A phenylalanine on one helix of our target, a four helix bundle protein from Acidobacteriota, sits where two loops of a nanobody meet. Around it lie the other parts of the site: the target's N-terminal stretch, a short loop between helices, and the C-terminal helix with its tail.

The target sequence: MMSENPIVSKSFAFALRTVKLCRILADEHKEYTLSRELLSSGTNIGRYVKAAVSGESRESFVQNMGKALQQADITEYWLQLISFAQLLNENEYESIERDRKEIAKMLTNIVKTSRGKL

The starting nanobody (VHH): QVQLVESGGGMVQPGGSLRLSCAASGFTSNALIMSWVRRAPGKGPEWVSVIFAFSGGTSYADSVEGRFTISRDNAKNTLYLQMNSLKPEDTALYYCARLDFDEDGDFYEYWGQGTQVTVSS

The two are predicted to dock like this:
């Protein structure tokens, strides 16, 4: 099988990492409110990437990749808030934030390139 | 390293048919979108057809819908455009385009050199 496109595989892997982190927030910190928000935004990145690659028009593709990027930016907000509230240690924050930033950079490039008119 | 090469253009009478091919080489992943774009004499470029690699979904410009069919053969890494019921207005240089990452991880829309289609009596 030819390898999947990197944005598809990396956004799914990030969604899995978000699920695991949110489980830790719930189990170890008994934090359910911020973890719910992080879970939603962090998993929705991949959800919108999937919607984009399953579409039928270039406009739909660009719209859904833009929504994925928006969710990546929102995820940064929640990660920073959770880290500042000392619910996530600095090493864990830096690790997941590095992954989020890579995906956000990829999505930015995809949106910029695909938004171009002829 | 990556390359798209169109072929199959030529001269044909109105009502005729042609099949364009676009061979891709050097790509290591599935494209997100593959497309045909044409540039008619004295006009700007026009999206003709698009195919989504993962869903297989397709779309067409209104001017060609019902006459042109985009398809692909993943085993041959080749994109096709079947053009039926050709009209003089279809005369253009036809380009293949591919939205993908390169081997260095940079994201681009790649283009071939184009193949000429001329429809005249």
């Amino acid at each position: 099988m030819m390898s999947e496109n990197p944005i598809v595989s990396k956004s799914f892997a990030f969604a899995l990492r978000t699920v695991k982190l949110c489980r830790i927030l719930a189990d170890e910190h008994k934090e359910y409110t911020l973890s719910r928000e992080l879970l939603s935004s962090g998993t929705n990145i991949g959800r919108y990437v999937k919607a984009a690659v399953s579409g039928e028009s270039r406009e739909s593709f660009v719209q859904n990749m833009g929504k994925a990027l928006q969710q990546a930016d929102i995820t940064e907000y929640w990660l920073q808030l959770i880290s500042f509230a000392q619910l996530l240690n600095e090493n864990e924050y830096e690790s997941i934030e590095r992954d989020r930033k890579e995906i956000a950079k990829m999505l930015t490039n995809i949106v910029k390139t695909s938004r171009g008119k002829l | 390293q990556v390359q798209l090469v169109e072929s199959g253009g030529g001269m044909v009478q109105p009502g005729g048919s042609l099949r364009l091919s676009c061979a891709a080489s050097g790509f290591t992943s599935n494209a997100l979108i593959m497309s045909w774009v044409r540039r008619a004499p004295g006009k700007g470029p026009e999206w003709v057809s698009v195919i989504f690699a993962f869903s297989g979904g397709t779309s067409y410009a209104d001017s060609v819908e019902g006459r042109f069919t985009i398809s692909r053969d993943n085993a041959k890494n080749t994109l096709y455009l079947q053009m039926n019921s050709l009209k003089p207005e279809d005369t253009a240089l036809y380009y293949c385009a591919r939205l993908d990452f390169d081997e260095d991880g940079d994201f681009y829309e790649y283009w071939g050199q184009g193949t000429q289609v001329t429809v005249s009596s």

That phenylalanine is Phe61, and the binder covers it with Leu32 and Ile33 from CDR1 and Phe52 from CDR2. CDR1 also follows the target's N-terminus, CDR2 lies along the connecting loop, and CDR3 reaches the C-terminal helix. Numbering is sequential along each chain, with no antibody scheme applied.

Each variant adds a mutation to the best design so far, the incumbent, and is compared with it. All structures and outcomes here are computed predictions about the interface, and none has been measured.

Binding after F27K is predicted to be much weaker. Phe27 in CDR1 only grazes the target's Met2, yet with lysine there the nanobody has no reliable modelled position. So light a contact does not explain the result, though the aromatic ring may support the shape of CDR1 in a way a flexible, charged chain cannot.

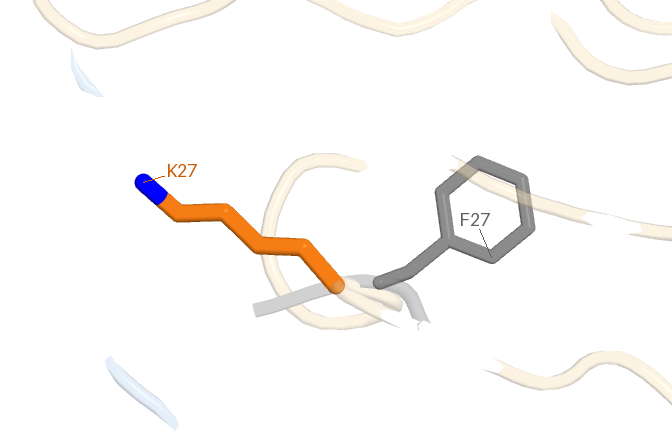
F27K is laid onto the earlier pose, with the old side chain gray and the new one orange; target residues, blue in the close-ups, are too distant to be drawn here. Only one of the repeated predictions is pictured each time, with dashes for its possible hydrogen bonds; the description keeps to bonds found in a majority of the models.

The predicted effect of N30H on target engagement is a large reduction. The binder's Asn30 makes backbone hydrogen bonds with the target's Ser3 and Asn5, while the histidine variant cannot be placed with confidence. Backbone bonds depend on local geometry, which a bulkier ring could plausibly disturb.

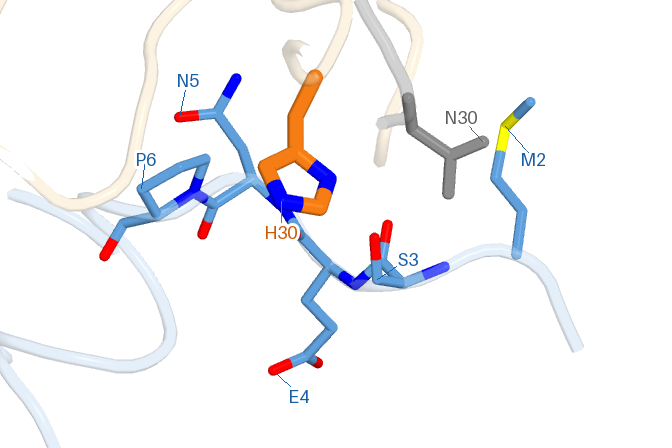
N30H is overlaid on the earlier pose beside target residues Met2 through Pro6.

Modelled binding under I33Y is impaired. Ile33 in CDR1 rests against the target's Phe61, and tyrosine leaves the arrangement of the complex uncertain. A longer side chain with a polar tip may be a poor fit for this nonpolar contact.

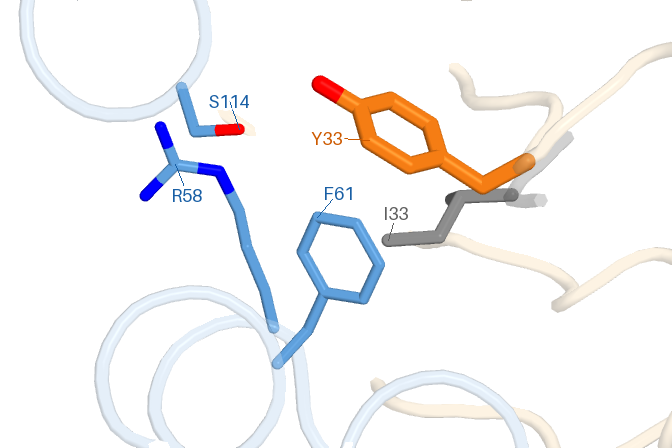
I33Y is shown with the target's Arg58, Phe61 and Ser114.

With F101L, predicted affinity goes sharply down. Phe101 in CDR3 spans two parts of the target, touching Asn5 and Pro6 near the N-terminus and Met106 and Ile110 on the C-terminal helix. The leucine variant yields no dependable pose, suggesting that the ring's breadth matters as well as its hydrophobicity.

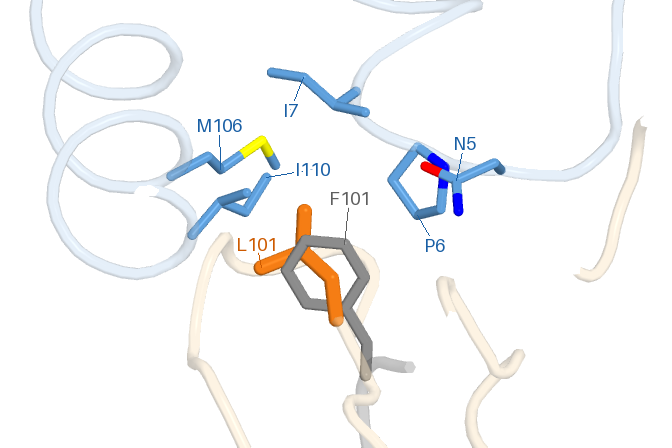
F101L appears among target residues Asn5, Pro6, Ile7, Met106 and Ile110.

The computed binding call for F54I is a gain. In CDR2, Phe54 lies against the target's Asn5, Val8 and Val53, whereas isoleucine keeps only Val53. Elsewhere, the binder's Thr28 gains a backbone-to-backbone hydrogen bond with the target's Ser3. Perhaps the smaller side chain gives the N-terminal stretch room to settle against CDR1. This variant replaces the start as the incumbent.

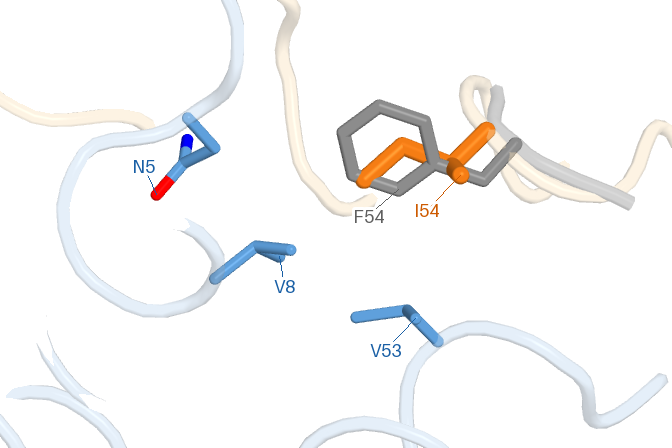
F54I is shown with the target's Asn5, Val8 and Val53.

Binding after I33Y, now on top of F54I, is expected to be much weaker. The binder's Ile33 still meets the target's Phe61 in the incumbent, and tyrosine again gives no trustworthy placement. The change in CDR2 does not appear to make this position any more accommodating.

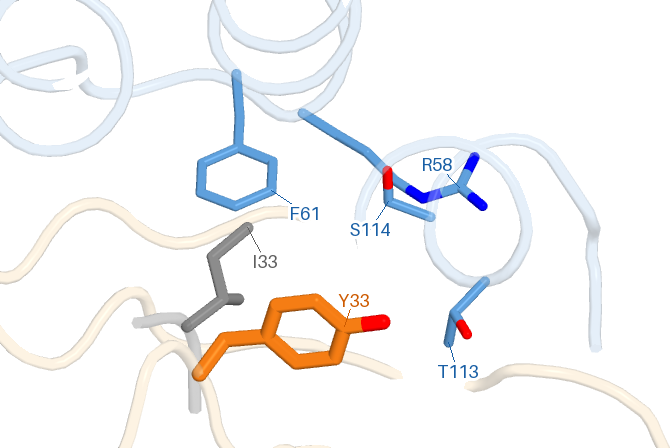
I33Y appears with target residues Arg58, Phe61, Thr113 and Ser114.

F107V reduces predicted engagement relative to the incumbent. Phe107 in CDR3 sits on the target's Asn109, Ile110 and Thr113. Valine keeps those partners and adds a backbone hydrogen bond to Thr113, while the binder's Leu32 trades the target's Ile7 for Ile110. These contacts offer no clear reason for the decline, and phenylalanine stays.

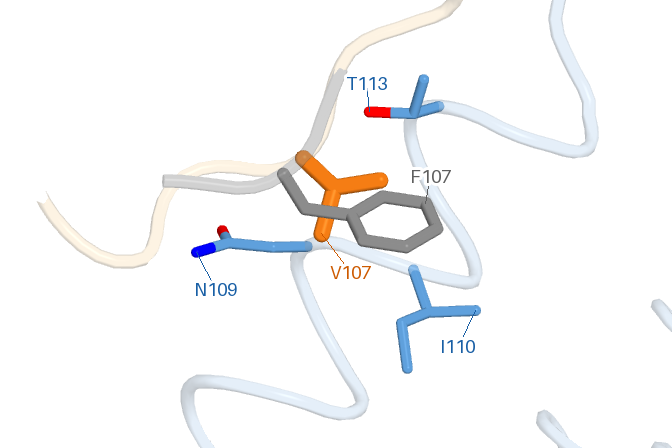
F107V is drawn beside the target's Asn109, Ile110 and Thr113.

Under L99V, modelled binding is severely impaired. Leu99 in CDR3 makes only glancing contact with the target's Arg58, Thr113 and Ser114, but the valine variant has no convincing pose. Valine is shorter and branches closer to the backbone, so it might leave a gap or alter the base of the loop.

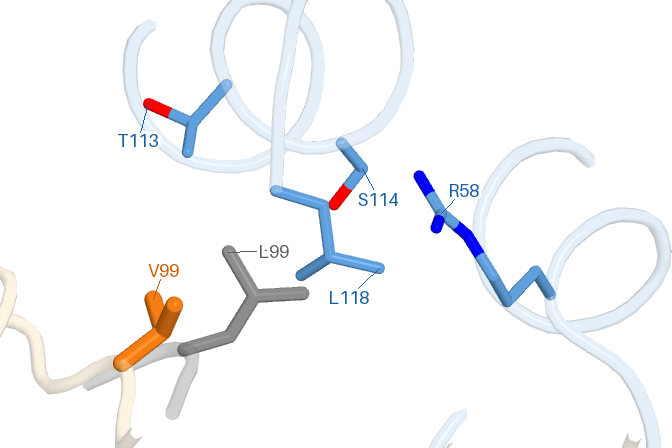
L99V is shown with target residues Arg58, Thr113, Ser114 and Leu118.

I33G sends predicted affinity steeply down. Glycine removes the CDR1 side chain that leans on the target's Phe61, and the complex can no longer be modelled with confidence. Lost packing and a looser backbone could both contribute. Alongside tyrosine, this suggests that a residue here can be too small as well as too large.

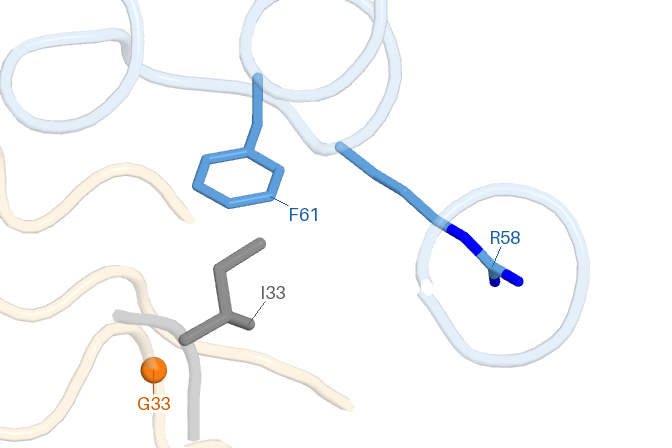
I33G appears next to the target's Arg58 and Phe61.

For G57S, the prediction is essentially no change in binding. Gly57 in CDR2 brushes the target's Gly55 and Glu56, and serine makes fuller contact with Glu56. There seems to be room for a small polar side chain beside this loop, but little reward for it. The incumbent keeps its glycine.

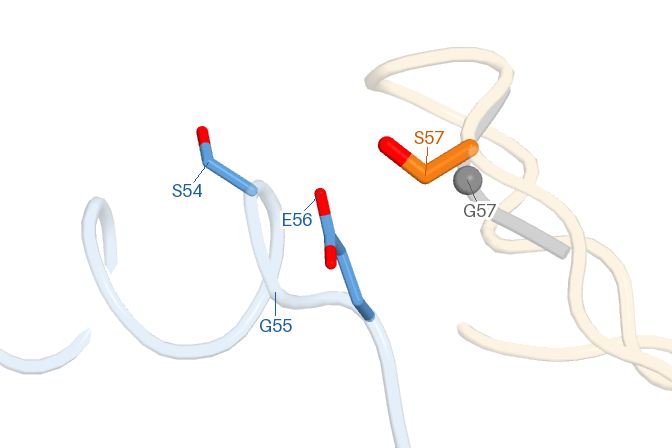
G57S is drawn alongside target residues Ser54, Gly55 and Glu56.

Binding after F52R is predicted to be far weaker. Phe52 in CDR2 lies along the target's Gly55, Glu56 and Ser57 and reaches Phe61; with arginine, the nanobody's position is unresolved. A positive charge near a glutamate can look attractive, but this spot probably depends on a flat, nonpolar face covering both loop and ring.

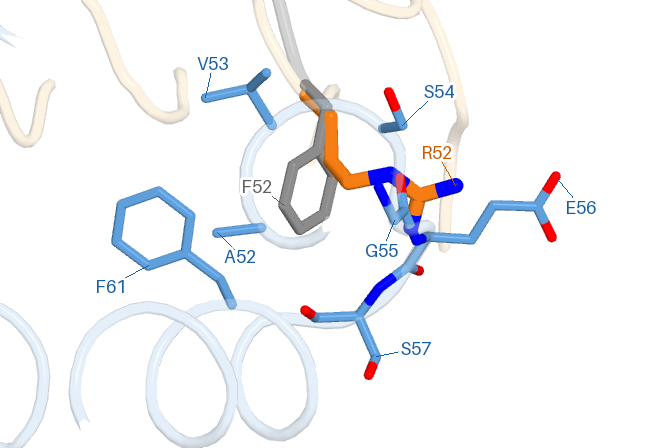
F52R is laid onto the earlier pose with target residues Ala52 through Ser57 and Phe61.

G105L improves predicted engagement relative to the incumbent. Gly105 in CDR3 has no consistent partner on the target, whereas leucine reaches Pro6 and Met106. The binder's Phe101 also picks up the target's Ile7. Leucine likely helps by extending the hydrophobic patch that Phe101 already makes across these helices. The incumbent is now F54I+G105L.

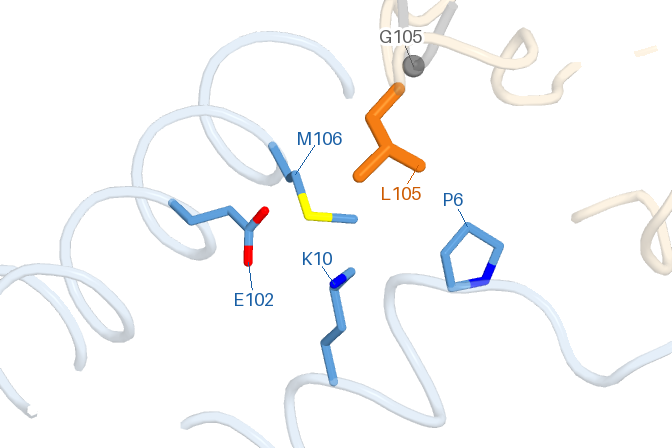
G105L is shown with the target's Pro6, Lys10, Glu102 and Met106.

Computed binding under Y108R is impaired. Tyrosine and arginine alike only skim the target's Thr113 from this CDR3 position, and the differences turn up around CDR2. The binder's Phe52 loses touch with the target's Val53, and its Ser55 and Ser59 lose hydrogen bonds to the target backbone at Val53 and Glu56, respectively. The mutation may shift how the whole nanobody sits, and it is not kept.

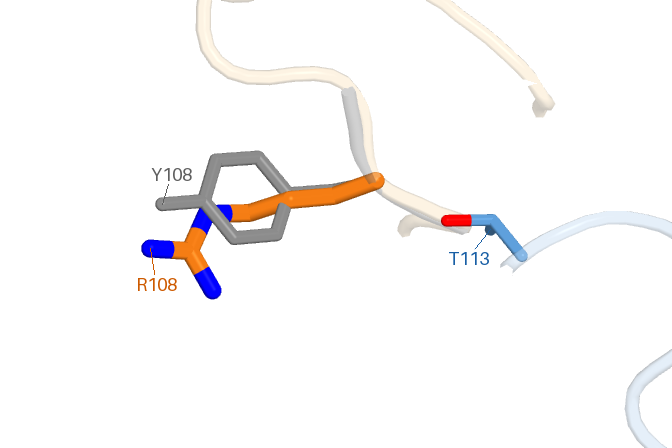
Y108R appears beside the target's Thr113.

With S29I, expected affinity drops a long way. Ser29 in CDR1 lightly borders the target from Met2 to Pro6, and the isoleucine variant cannot be positioned reliably. Both neighbours in the binder make backbone hydrogen bonds to that stretch, so a bulky, branched residue between them may crowd the pairing.

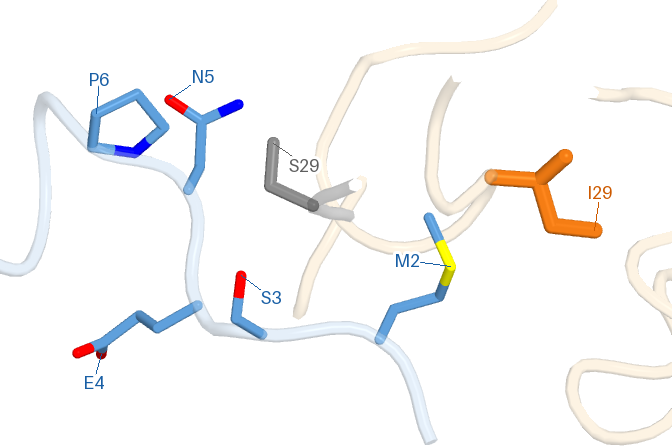
S29I is overlaid on the earlier pose with target residues Met2 through Pro6.

The modelled binding call for D100N is a large loss. Asp100 in CDR3 hydrogen bonds to the target's Asn5, while asparagine holds no lasting contact. The binder's Thr28 and Asn30 also lose backbone hydrogen bonds to the target's Ser3. Since the two side chains are nearly the same size, the charged carboxylate is probably what helps hold the N-terminal stretch in place.

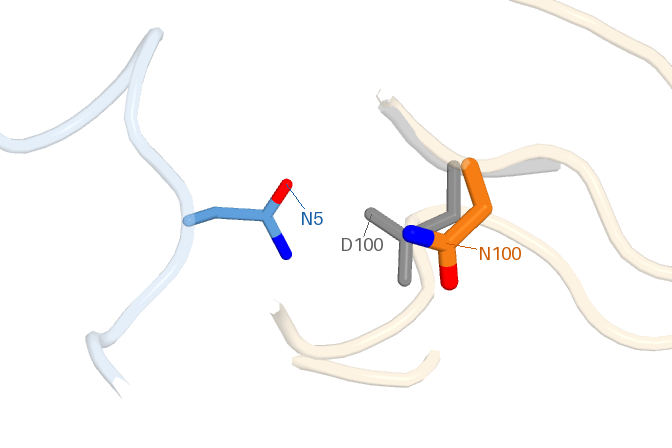
D100N is drawn with the target's Asn5.

Binding after F107M is computed to be much weaker. Like the phenylalanine it replaces in CDR3, methionine touches the target's Asn109, Ile110 and Thr113, and it adds a backbone hydrogen bond to Thr113. The binder's Leu32 gains the target's Ile110, and its Leu99 gains Phe61 and Thr113. The contacts do not account for this outcome, a reminder that a busier interface can still rank lower.

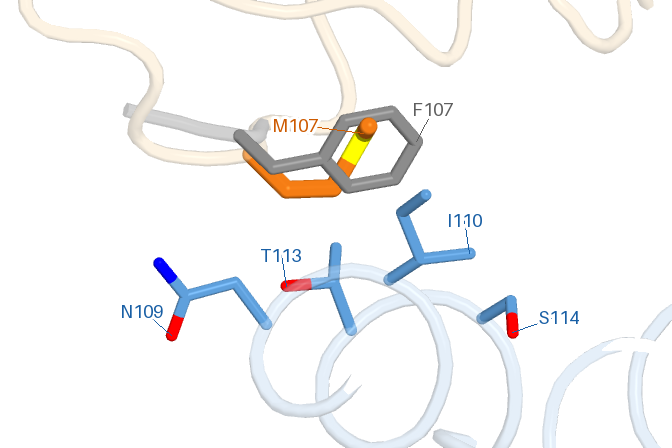
F107M is shown with target residues Asn109, Ile110, Thr113 and Ser114.

A31L greatly reduces predicted target engagement. Ala31 in CDR1 is just within reach of the target's Asn5, and with leucine no credible arrangement emerges. As at binder positions 29 and 30, the loop may have little space for added bulk.

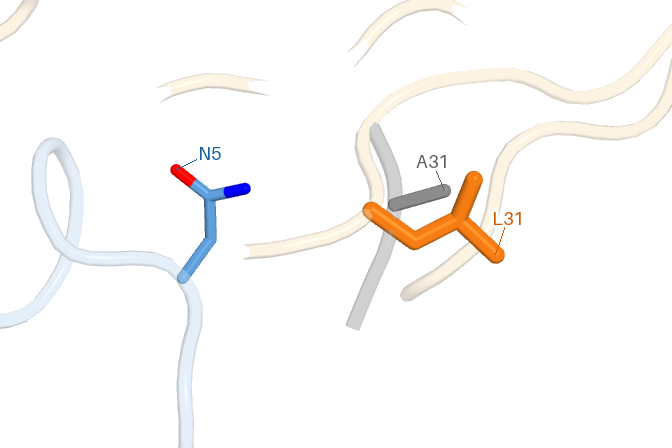
A31L is laid onto the earlier pose beside the target's Asn5.

Under I33F, binding is predicted to be badly impaired. An aromatic partner for the target's Phe61 is chemically reasonable, yet replacing the isoleucine that touches it leaves the pose in doubt. Phenylalanine lacks tyrosine's hydroxyl, so polarity alone is unlikely to be the trouble. A need for isoleucine's size and shape would fit all three replacements at this CDR1 position.

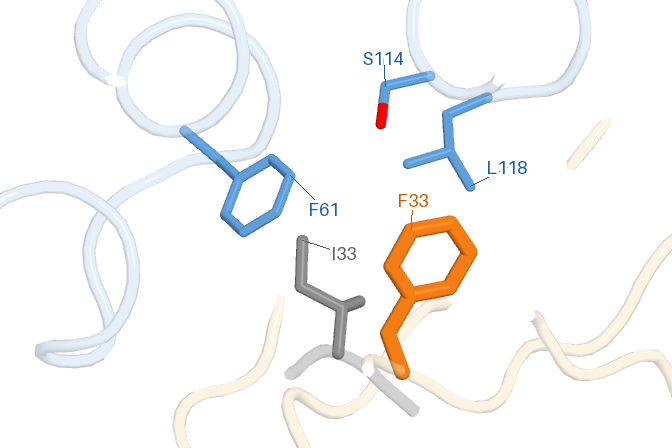
I33F appears with target residues Phe61, Ser114 and Leu118.

For F107A, the predicted result is a gain in binding, and the mutation is kept. Alanine still touches the target's Asn109 and Ile110, and exchanges packing against Thr113 for a backbone hydrogen bond to it. The binder's Leu32 and Leu99 both gain the target's Ile110, and Leu99 also reaches Phe61, while the binder's Phe101 lets go of Asn5.

Valine and methionine make that hydrogen bond too and rank below their incumbents, so it cannot explain the gain alone. Nor is there a simple trend with size. One possibility is that only alanine is small enough to let CDR3 settle in a way that repays the loss of the ring.

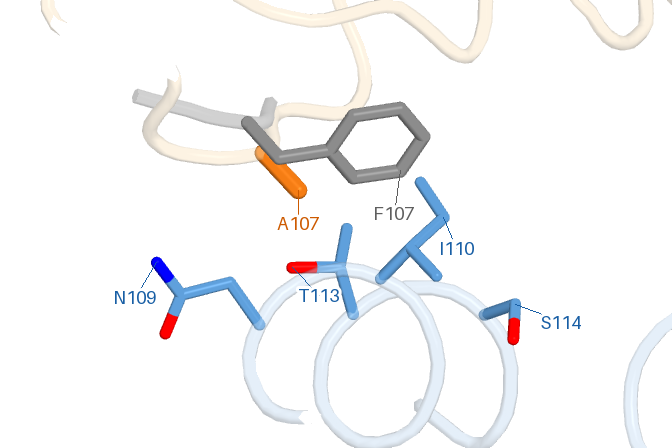
F107A is drawn beside the target's Asn109, Ile110, Thr113 and Ser114.

The best design overall is F54I+G105L+F107A. Its interface is modelled with confidence, and its predicted binding is far better than that of the start.

Its sequence: QVQLVESGGGMVQPGGSLRLSCAASGFTSNALIMSWVRRAPGKGPEWVSVIFAISGGTSYADSVEGRFTISRDNAKNTLYLQMNSLKPEDTALYYCARLDFDEDLDAYEYWGQGTQVTVSS

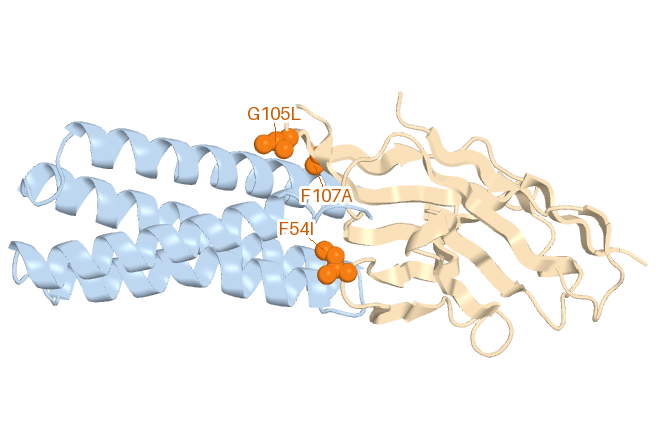
The whole final complex is shown with the target pale blue, the binder pale orange and the side chains changed by F54I+G105L+F107A as orange spheres.

So what does this target want from a binder? The predictions favor a closely fitted nonpolar centre over its Phe61 and Ile110. The binder supplies aliphatic side chains at Leu32, Ile33 and Leu99, and aromatic ones at Phe52 and Phe101. Around that centre, they prefer isoleucine at binder position 54 against the target's Val53, leucine at 105 over Pro6 and Met106, and alanine at 107 against the C-terminal helix.

At the target's N-terminus, the favored chemistry is polar: backbone hydrogen bonds from the binder's Thr28 and Asn30, small residues at 29 and 31, and aspartate at 100 for the target's Asn5. The final model also has a salt bridge from the binder's Glu109 to the target's Arg58, and framework residues Val37, Pro45, Trp47 and Trp111 around the target's Leu118, although no variant tests these.

The predictions argue against adding bulk along CDR1, stripping the side chain from binder position 33, shrinking 99 or 101, or neutralizing 100. They also disfavor valine or methionine at 107, and positive charges in place of the aromatics at 27, 52 and 108. Even residues that scarcely meet the target deserve care, since they may be shaping the loops that hold it.